Editing a minibinder against a Cellulomonas peptidase M15B domain-containing protein

Target sequence: MPTADGDGSNGHMPASAMCQVPWGTDQLGFAQYLRCDAADALTALNEAFRAQFGASLDMDLTYRSYDDQVAMKQAFGGLAAAPGTSSHGLGTALDVQEWPETYGFGTARYDWLVANGPTYGWYAPARVRQGQPYEEYWHFEYGPGRTS

Starting minibinder: MARDERIDRLFDYVEEALEELMEEITRRIRRRAGSLSPRSLHILDQIRDEARKLLDWARRMRRDDDYDPDELREILDRLKNAFQFLARLLSEDE

Computed backbone of the complex, before any changes:
């Protein structure tokens, strides 16, 4: 959760810079937050996605606080990003649901997001593309002008 | 070959342990619904998500015959850690 006294460092994003994704709750109903410019851009991307597929993006993870990343590091050690270093700690990263048949590499949804996301500033980083050691079909980041 | 059979058993252990972790978390959320704090529920959900991602990695390594035994052993070591952390988290929330 963003906090009123966050200083803008990774995992410490202030509530004043963060916006709730309006369709975005995870499977347990937790609110999803992004930096407000990223949230606005995702909303526009989602409108185009809905026009193409008839449903909103299936949201899984957006912002992870520093304290939650500490918990992930305690559970998974070397397999988890160190607190303060996660791509999800800045409010500019999104995981869609880990549903291989729906969002996996080569699905219509994945291909569409890779092709069309950059128009809205959302891209699949090169490091998570198919064939990479740590490929993640679910992971996208906000960076206007980026295509990878 | 004996090493190939041991690697197949290692993959069996990794995949089964990851599935068991995810099922245990699902079972604890269901059994403890209404008594767990929102923060504990959110942490449990995140642990389950990471376990699913690790399972995808293990299945890819196995399917593509593209594995490093050290990575597989690291996953097993972290699963032991994750089960211990889960037990501690739930005892503190009670």
């Amino acid at each position: 959760m963003p906090t009123a006294d966050g200083d803008g460092s990774n995992g410490h994003m202030p509530a004043s810079a963060m916006c709730q994704v309006p369709w975005g709750t995870d499977q347990l109903g937790f609110a999803q937050y992004l930096r407000c410019d990223a949230a606005d851009a995702l909303t526009a991307l989602n409108e185009a996605f809905r026009a193409q597929f008839g449903a909103s993006l299936d949201m899984d993870l957006t912002y992870r606080s520093y304290d939650d990343q500490v918990a992930m590091k305690q559970a998974f050690g070397g397999l988890a990003a160190a607190p303060g270093t996660s791509s999800h700690g800045l409010g500019t990263a999104l995981d869609v649901q880990e549903w291989p048949e729906t969002y996996g590499f080569g699905t219509a949804r994945y291909d569409w997001l890779v092709a069309n996301g950059p128009t809205y500033g959302w891209y699949a980083p090169a490091r998570v593309r198919q064939g990479q050691p740590y490929e993640e079909y679910w992971h996208f980041e906000y960076g206007p002008g980026r295509t990878s | 070959m004996a090493r190939d059979e041991r690697i197949d058993r290692l993959f069996d252990y990794v995949e089964e342990a990851l599935e068991e972790l995810m099922e245990e978390i699902t079972r604890r959320i269901r059994r403890r619904a209404g008594s767990l704090s929102p923060r504990s529920l959110h942490i449990l959900d995140q642990i389950r998500d990471e376990a699913r991602k690790l399972l995808d990695w293990a299945r890819r390594m196995r399917r593509d015959d593209d594995y490093d035994p050290d990575e597989l052993r690291e996953i097993l070591d972290r699963l032991k850690n994750a089960f211990q952390f889960l037990a501690r988290l739930l005892s503190e929330d009670e």

Every structure and binding effect described here is a computed prediction, with no measurement behind it.

1. Problem: Rank I43H, in the binder's second helix, against the reference, meaning the best design so far and here the starting one. Which is predicted to bind more strongly? Solution: The reference, by a wide margin. I43 rests against the target's D68 and A71, whereas the histidine candidate has no reliably modelled position on the target. A polar ring may be a poor substitute for a branched hydrocarbon here, but there are no new contacts to check this against.

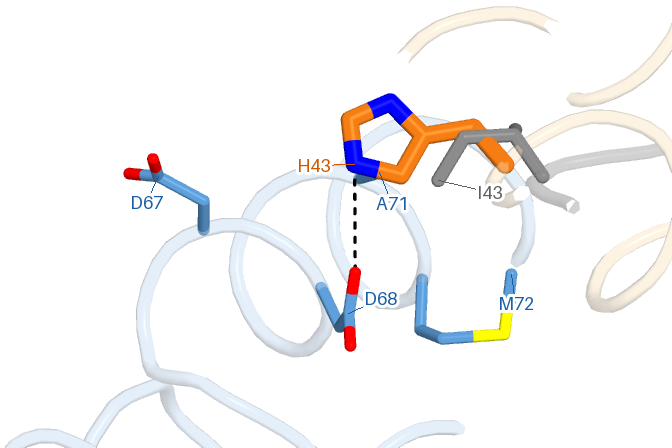
I43H beside the target's D68 and A71, with the old side chain gray, the new one orange and target residues blue. These views use one predicted model apiece and draw its polar contacts as dashes; only those that persist from model to model count as bonds in the text.

2. Problem: Suppose the reference acquires D45T, also in the second helix. Which way is binding expected to move? Solution: Downward, most likely, and steeply. D45 touches the target's L28 and lies near the like charge of its D26, so a neutral residue might seem helpful. Yet no dependable complex emerges. Threonine's branching may strain the helix, although the contacts leave the cause open.

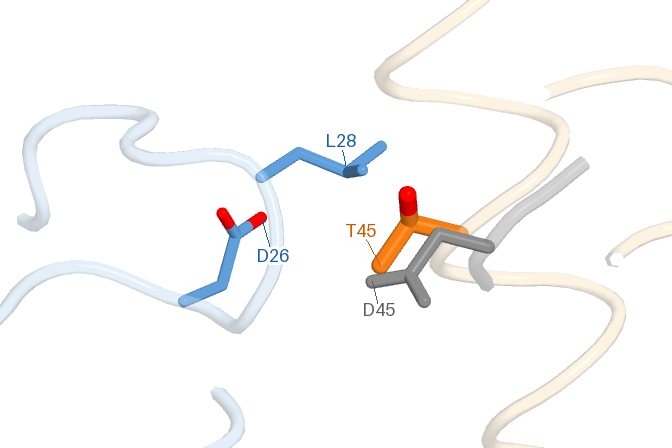
D45T with the target's D26 and L28.

3. Problem: After D56H, farther along that helix, does the modelled binder attach better than before? Solution: Yes, it is predicted to attach better. D56 touches only the target's W138, while H56 also meets Y137 and E135 and hydrogen-bonds to the latter. Nearby, the binder's R52 gains a salt bridge to target E98, and its W57 engages target E136 and the E135 backbone. A ring that can donate a hydrogen bond plausibly suits this acidic, aromatic patch better than a carboxylate. D56H enters the reference.

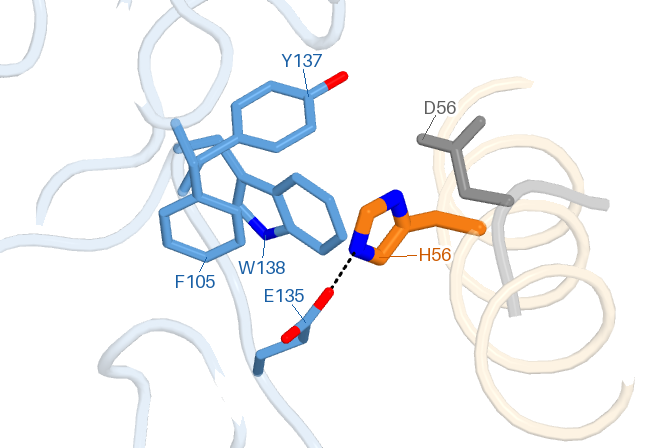
D56H among the target's E135, Y137 and W138.

4. Problem: How does F85H, in the binder's third helix, look for predicted binding? Solution: Poor; computed binding deteriorates. F85 covers the target's A71, Q74 and A75, but H85 reaches only A75. The binder's N81 also loses its hydrogen bonds to the backbone of target Q74 and A75. The smaller, more polar ring probably covers this alanine-rich surface less well.

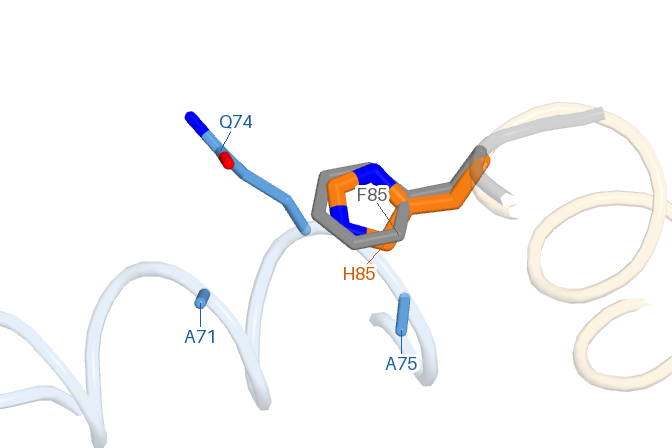
F85H against the target's A71, Q74 and A75.

5. Problem: Does A33R, in the binder's first helix, improve predicted recognition of the target? Solution: No; recognition appears unaffected. A33 has no lasting contact, and the longer arginine reaches the backbone of the target's L28 with a hydrogen bond. Such a bond may barely repay the cost of displacing water and restraining a flexible side chain. The reference stands.

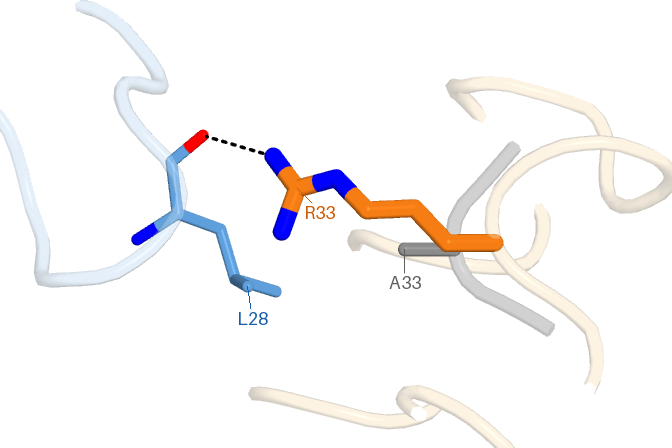
A33R near the target's L28.

6. Problem: Is a candidate combining A33R with the third-helix edit A82V expected to be a poorer binder than the reference? Solution: No, it is predicted to be a better one. R33 again bonds to the target's L28 backbone. V82 keeps alanine's contact with target F76 but lacks its backbone hydrogen bond to A75. The binder also loses L21's contact with F76 and N81's bonds to target Q74 and A75. Since A33R alone changes little, the gain points to valine, alone or together with arginine. Its extra bulk may fit F76 more snugly, which the contacts themselves do not establish. Both edits are carried forward.

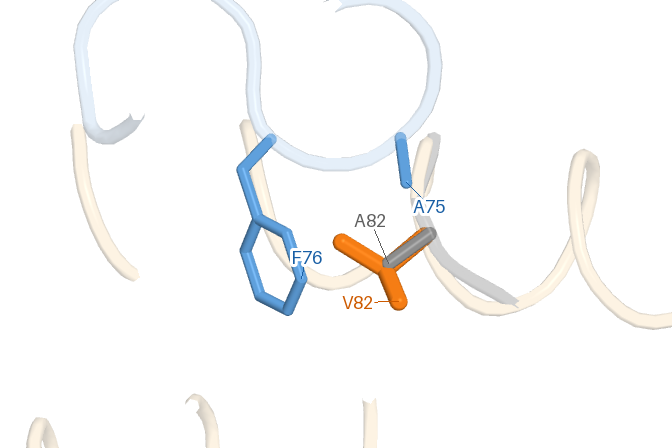
A82V beside the target's A75 and F76.

7. Problem: Rank the second-helix edit A51K against the reference: which binds more strongly in the prediction? Solution: The reference is the stronger. A51 only grazes the target's F76, and K51 finds no stable partner on the target. So little changes in the contacts that they do not explain the decline. Perhaps a long, charged side chain is hard to accommodate where alanine fits.

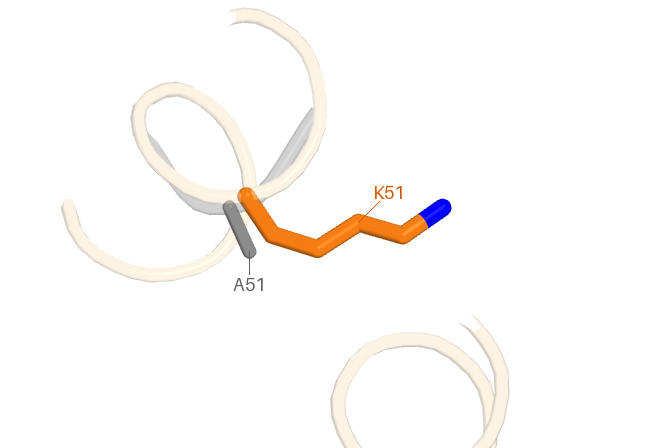
A51K, with no target residue close enough to be drawn.

8. Problem: If the reference acquires R39P, near the start of the second helix, where does predicted binding go? Solution: Probably nowhere; it stays flat. R39 forms a salt bridge with the target's D68 and a hydrogen bond to the D67 backbone, and proline gives up both. Meanwhile the binder's H42 bonds to D68 and its R33 settles against target L28, which may compensate. Proline is also generally tolerated in a helix's first turn. The edit is not kept.

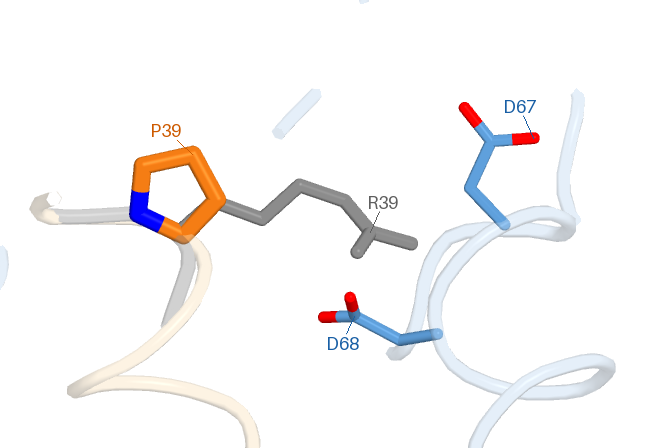
R39P near the target's D67 and D68.

9. Problem: With L41N in the second helix and F85L in the third, is the binder expected to attach better? Solution: No, it is predicted to attach much less well. N41 still touches the target's F30, but with a polar amide in place of leucine's hydrocarbon. L85 retains target A75 and loses Q74. Despite some new contacts elsewhere, the binder's R33 and D45 part from target L28, and its I43 from A71. Either edit could weaken hydrophobic packing, and this candidate cannot separate them.

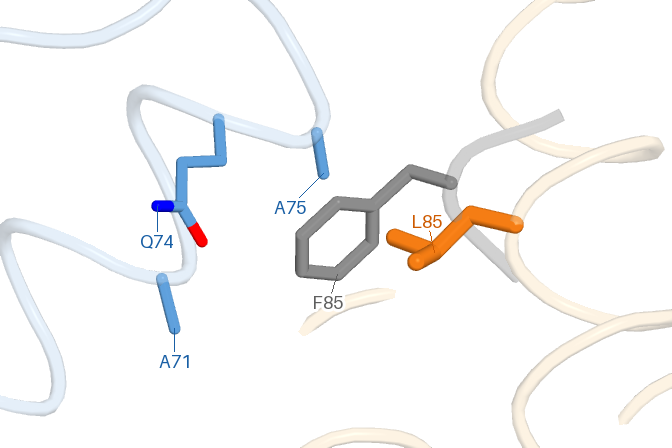
F85L with the target's A71, Q74 and A75.

10. Problem: How does F85Y look for computed binding? Solution: Unremarkable, with predicted binding unchanged. Tyrosine lies against the target's Q74 and A75 just as phenylalanine does, and its hydroxyl finds no new partner. Taken with the histidine result, this suggests that a six-membered aromatic ring is what suits the site. F85 stays.

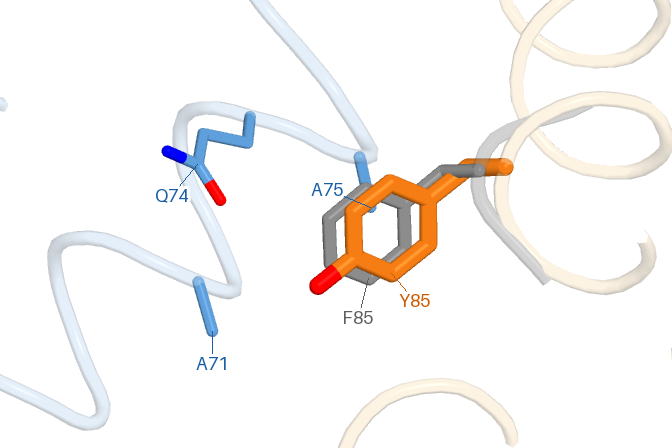
F85Y over the target's A71, Q74 and A75.

11. Problem: Does K53W, in the middle of the second helix, confer improved recognition in the model? Solution: No, predicted recognition worsens sharply. K53 forms salt bridges with the target's D95 and E98 and leans on W138. Tryptophan keeps the W138 contact and makes hydrogen bonds involving backbone atoms with target E98 and E135, but both salt bridges vanish, as does the one from binder R52 to E98. A new bridge from binder R60 to E135 does not rescue the candidate. This acidic site seems to need a slender positive side chain.

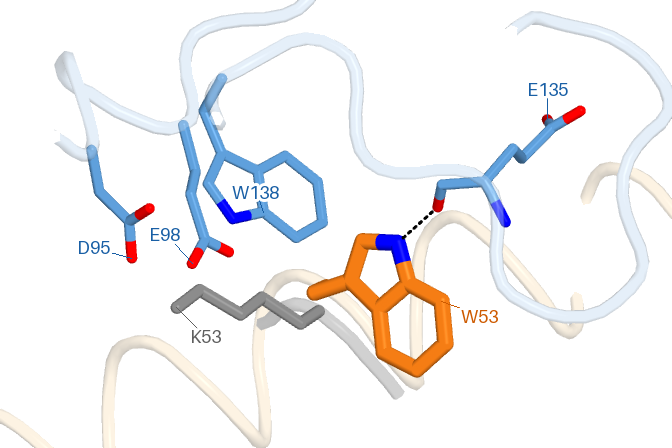
K53W among the target's D95, E98, E135 and W138.

12. Problem: Is the H42R candidate, edited early in the second helix, predicted to be a poorer binder than the reference? Solution: No, it is computed to be a better binder. H42 rests on the target's F30, whereas R42 lies against D68 and forms a salt bridge that the binder's R39 now gives up. Binder R33 and Q46 also gain contacts with target L28 and R64, respectively. Position 42 may offer arginine a better approach to D68 than position 39 does. H42R joins the reference.

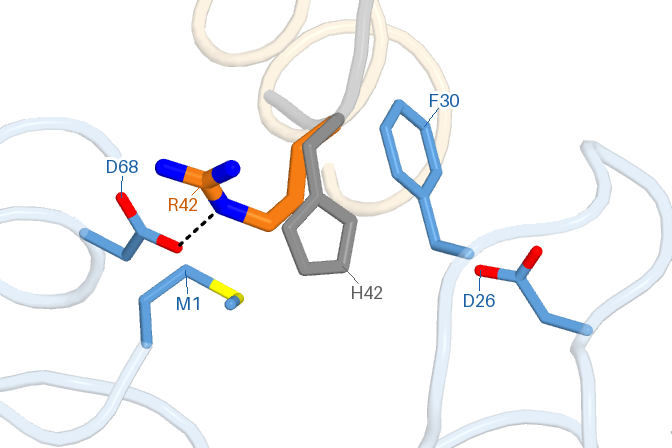
H42R with the target's D26, F30 and D68.

13. Problem: Rank a candidate with I47D and R60V, both in the second helix, against the reference. Which is expected to bind more strongly? Solution: The reference, by far. Its I47 presses on the target's F76, and its R60 lies along P133 and E135, hydrogen-bonding to the P133 backbone. The candidate cannot be placed on the target with confidence. Aspartate would put a charge beside a hydrophobic ring, and valine cannot make arginine's side-chain bond, so either or both could be responsible.

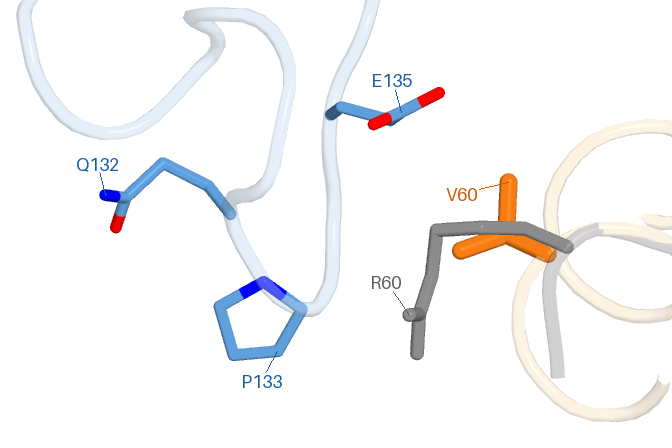
R60V near the target's Q132, P133 and E135.

14. Problem: Imagine that the reference takes on E50D, in the same helix. In which direction does modelled binding move? Solution: Downward, most likely. E50 contacts the target's M72 and F76. The shorter aspartate keeps F76 and forms a salt bridge with target R64, but loses M72, which the binder's I47 now touches. Glutamate's extra methylene may matter for packing, and aspartate is generally less favorable in a helix. A new salt bridge does not guarantee a predicted gain.

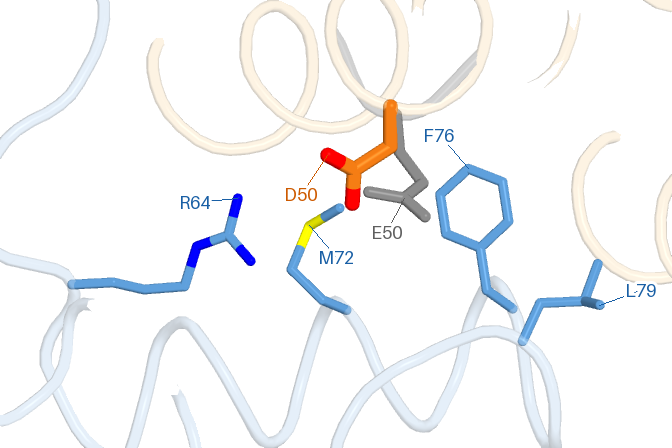
E50D among the target's R64, M72 and F76.

15. Problem: After R78V, in the third helix, does the binder attach better in the prediction? Solution: Yes, it is expected to attach better. R78 lies against the target's G77 and L79 without a salt bridge, while V78 meets F76 and L79. The binder's N81 regains its hydrogen bonds to the backbone of target Q74 and A75, although binder I75 and Q46 lose their packing against target L79 and R64, respectively. A compact nonpolar side chain plausibly fits this hydrophobic patch better. R78V is carried forward.

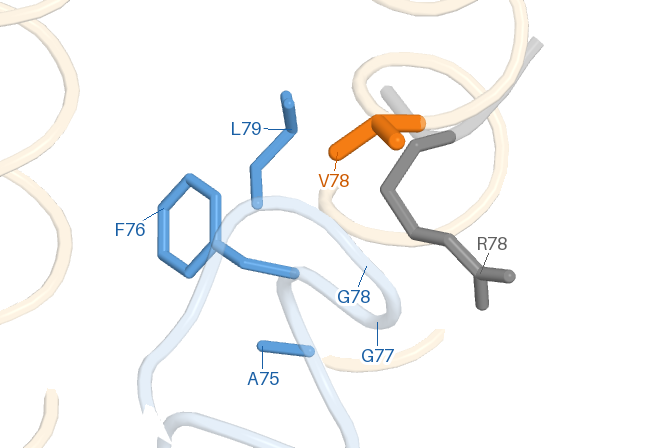
R78V beside the target's F76, G77 and L79.

16. Problem: How does P38D, at the beginning of the second helix, look for predicted binding? Solution: Unremarkable; computed binding holds level. Proline and aspartate both touch the target's F30, and the only loss is the packing of binder R42 against target D68. Both residues are common at helix starts, which may explain the tolerance. P38 remains.

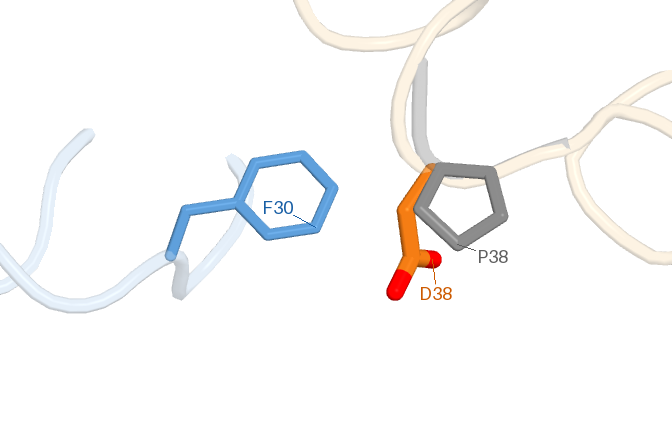
P38D next to the target's F30.

17. Problem: Does the second-helix edit Q46M improve computed recognition of the target? Solution: No; predicted recognition is essentially the same. Q46 hydrogen-bonds to the target's R64 and D68 and touches M72. Methionine cannot make those bonds but nestles against all three residues, while the binder's I43 loses contact with D68. Packing appears to substitute for hydrogen bonding here. The reference keeps glutamine.

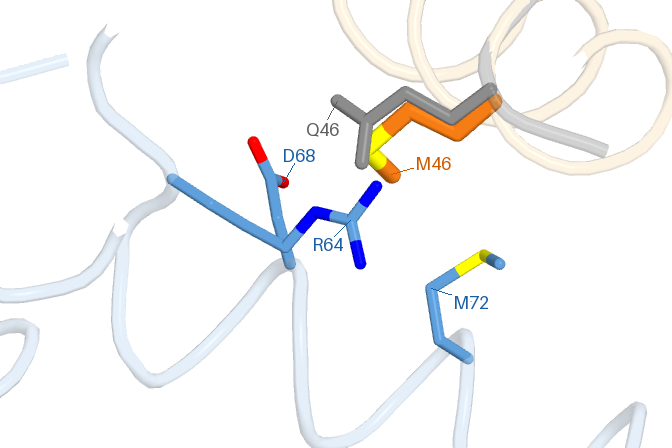
Q46M among the target's R64, D68 and M72.

18. Problem: Is a candidate pairing S40D with Q46M, both in the second helix, a poorer predicted binder than the reference? Solution: Yes, it is expected to bind more weakly. M46 makes the same contacts as before, and neither serine nor aspartate at binder position 40 holds a contact with the target. Because Q46M alone is neutral, S40D is implicated, by itself or in combination. The contacts give no reason, though added negative charge may be unwelcome near an acidic target surface.

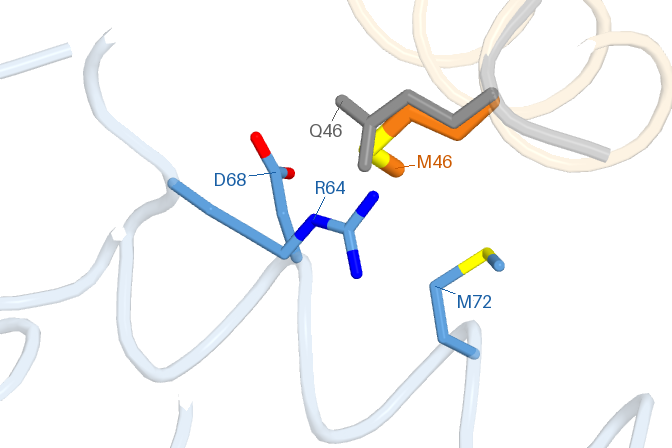
Q46M in the candidate that also carries S40D, with the target's R64, D68 and M72.

The best design overall is candidate 15, which carries A33R, H42R, D56H, R78V and A82V. It has a confidently modelled interface and is predicted to bind far better than the starting design.

Final sequence: MARDERIDRLFDYVEEALEELMEEITRRIRRRRGSLSPRSLRILDQIRDEARKLLHWARRMRRDDDYDPDELREILDVLKNVFQFLARLLSEDE

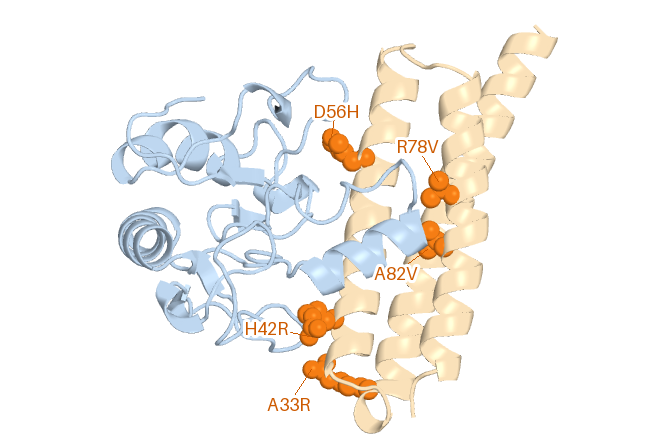
The final complex, with the target pale blue, the binder pale orange and the side chains that differ from the start as orange spheres.

What, then, does this target want from a binder? Around its A71, A75, F76 and L79, the predictions favor nonpolar cover: isoleucine at binder position 43, compact valines at 78 and 82, and phenylalanine or tyrosine at 85. The binder's I47 and L54 also contact this patch, though neither is tested alone.

At the target's acidic residues, the predictions favor well-placed positive charges and hydrogen-bond donors. Binder R42 pairs with D68, R52 with E98 and K53 with D95, while H56 bonds to E135 beside the target's Y137 and W138. Binder W57 and R60 add bonds to the backbone of that same loop. Between the polar and nonpolar regions, position 50 prefers glutamate to aspartate, and position 46 accepts glutamine or methionine. Positions 38 and 39 tolerate the substitutions tried.

The predictions argue against histidine at binder position 43 or 85, lysine at 51, tryptophan at 53 and probably aspartate at 40. They also disfavor threonine at 45, even though the aspartate there sits near like charges. The pairs L41N with F85L and I47D with R60V are best avoided too, with the blame inside each pair unresolved.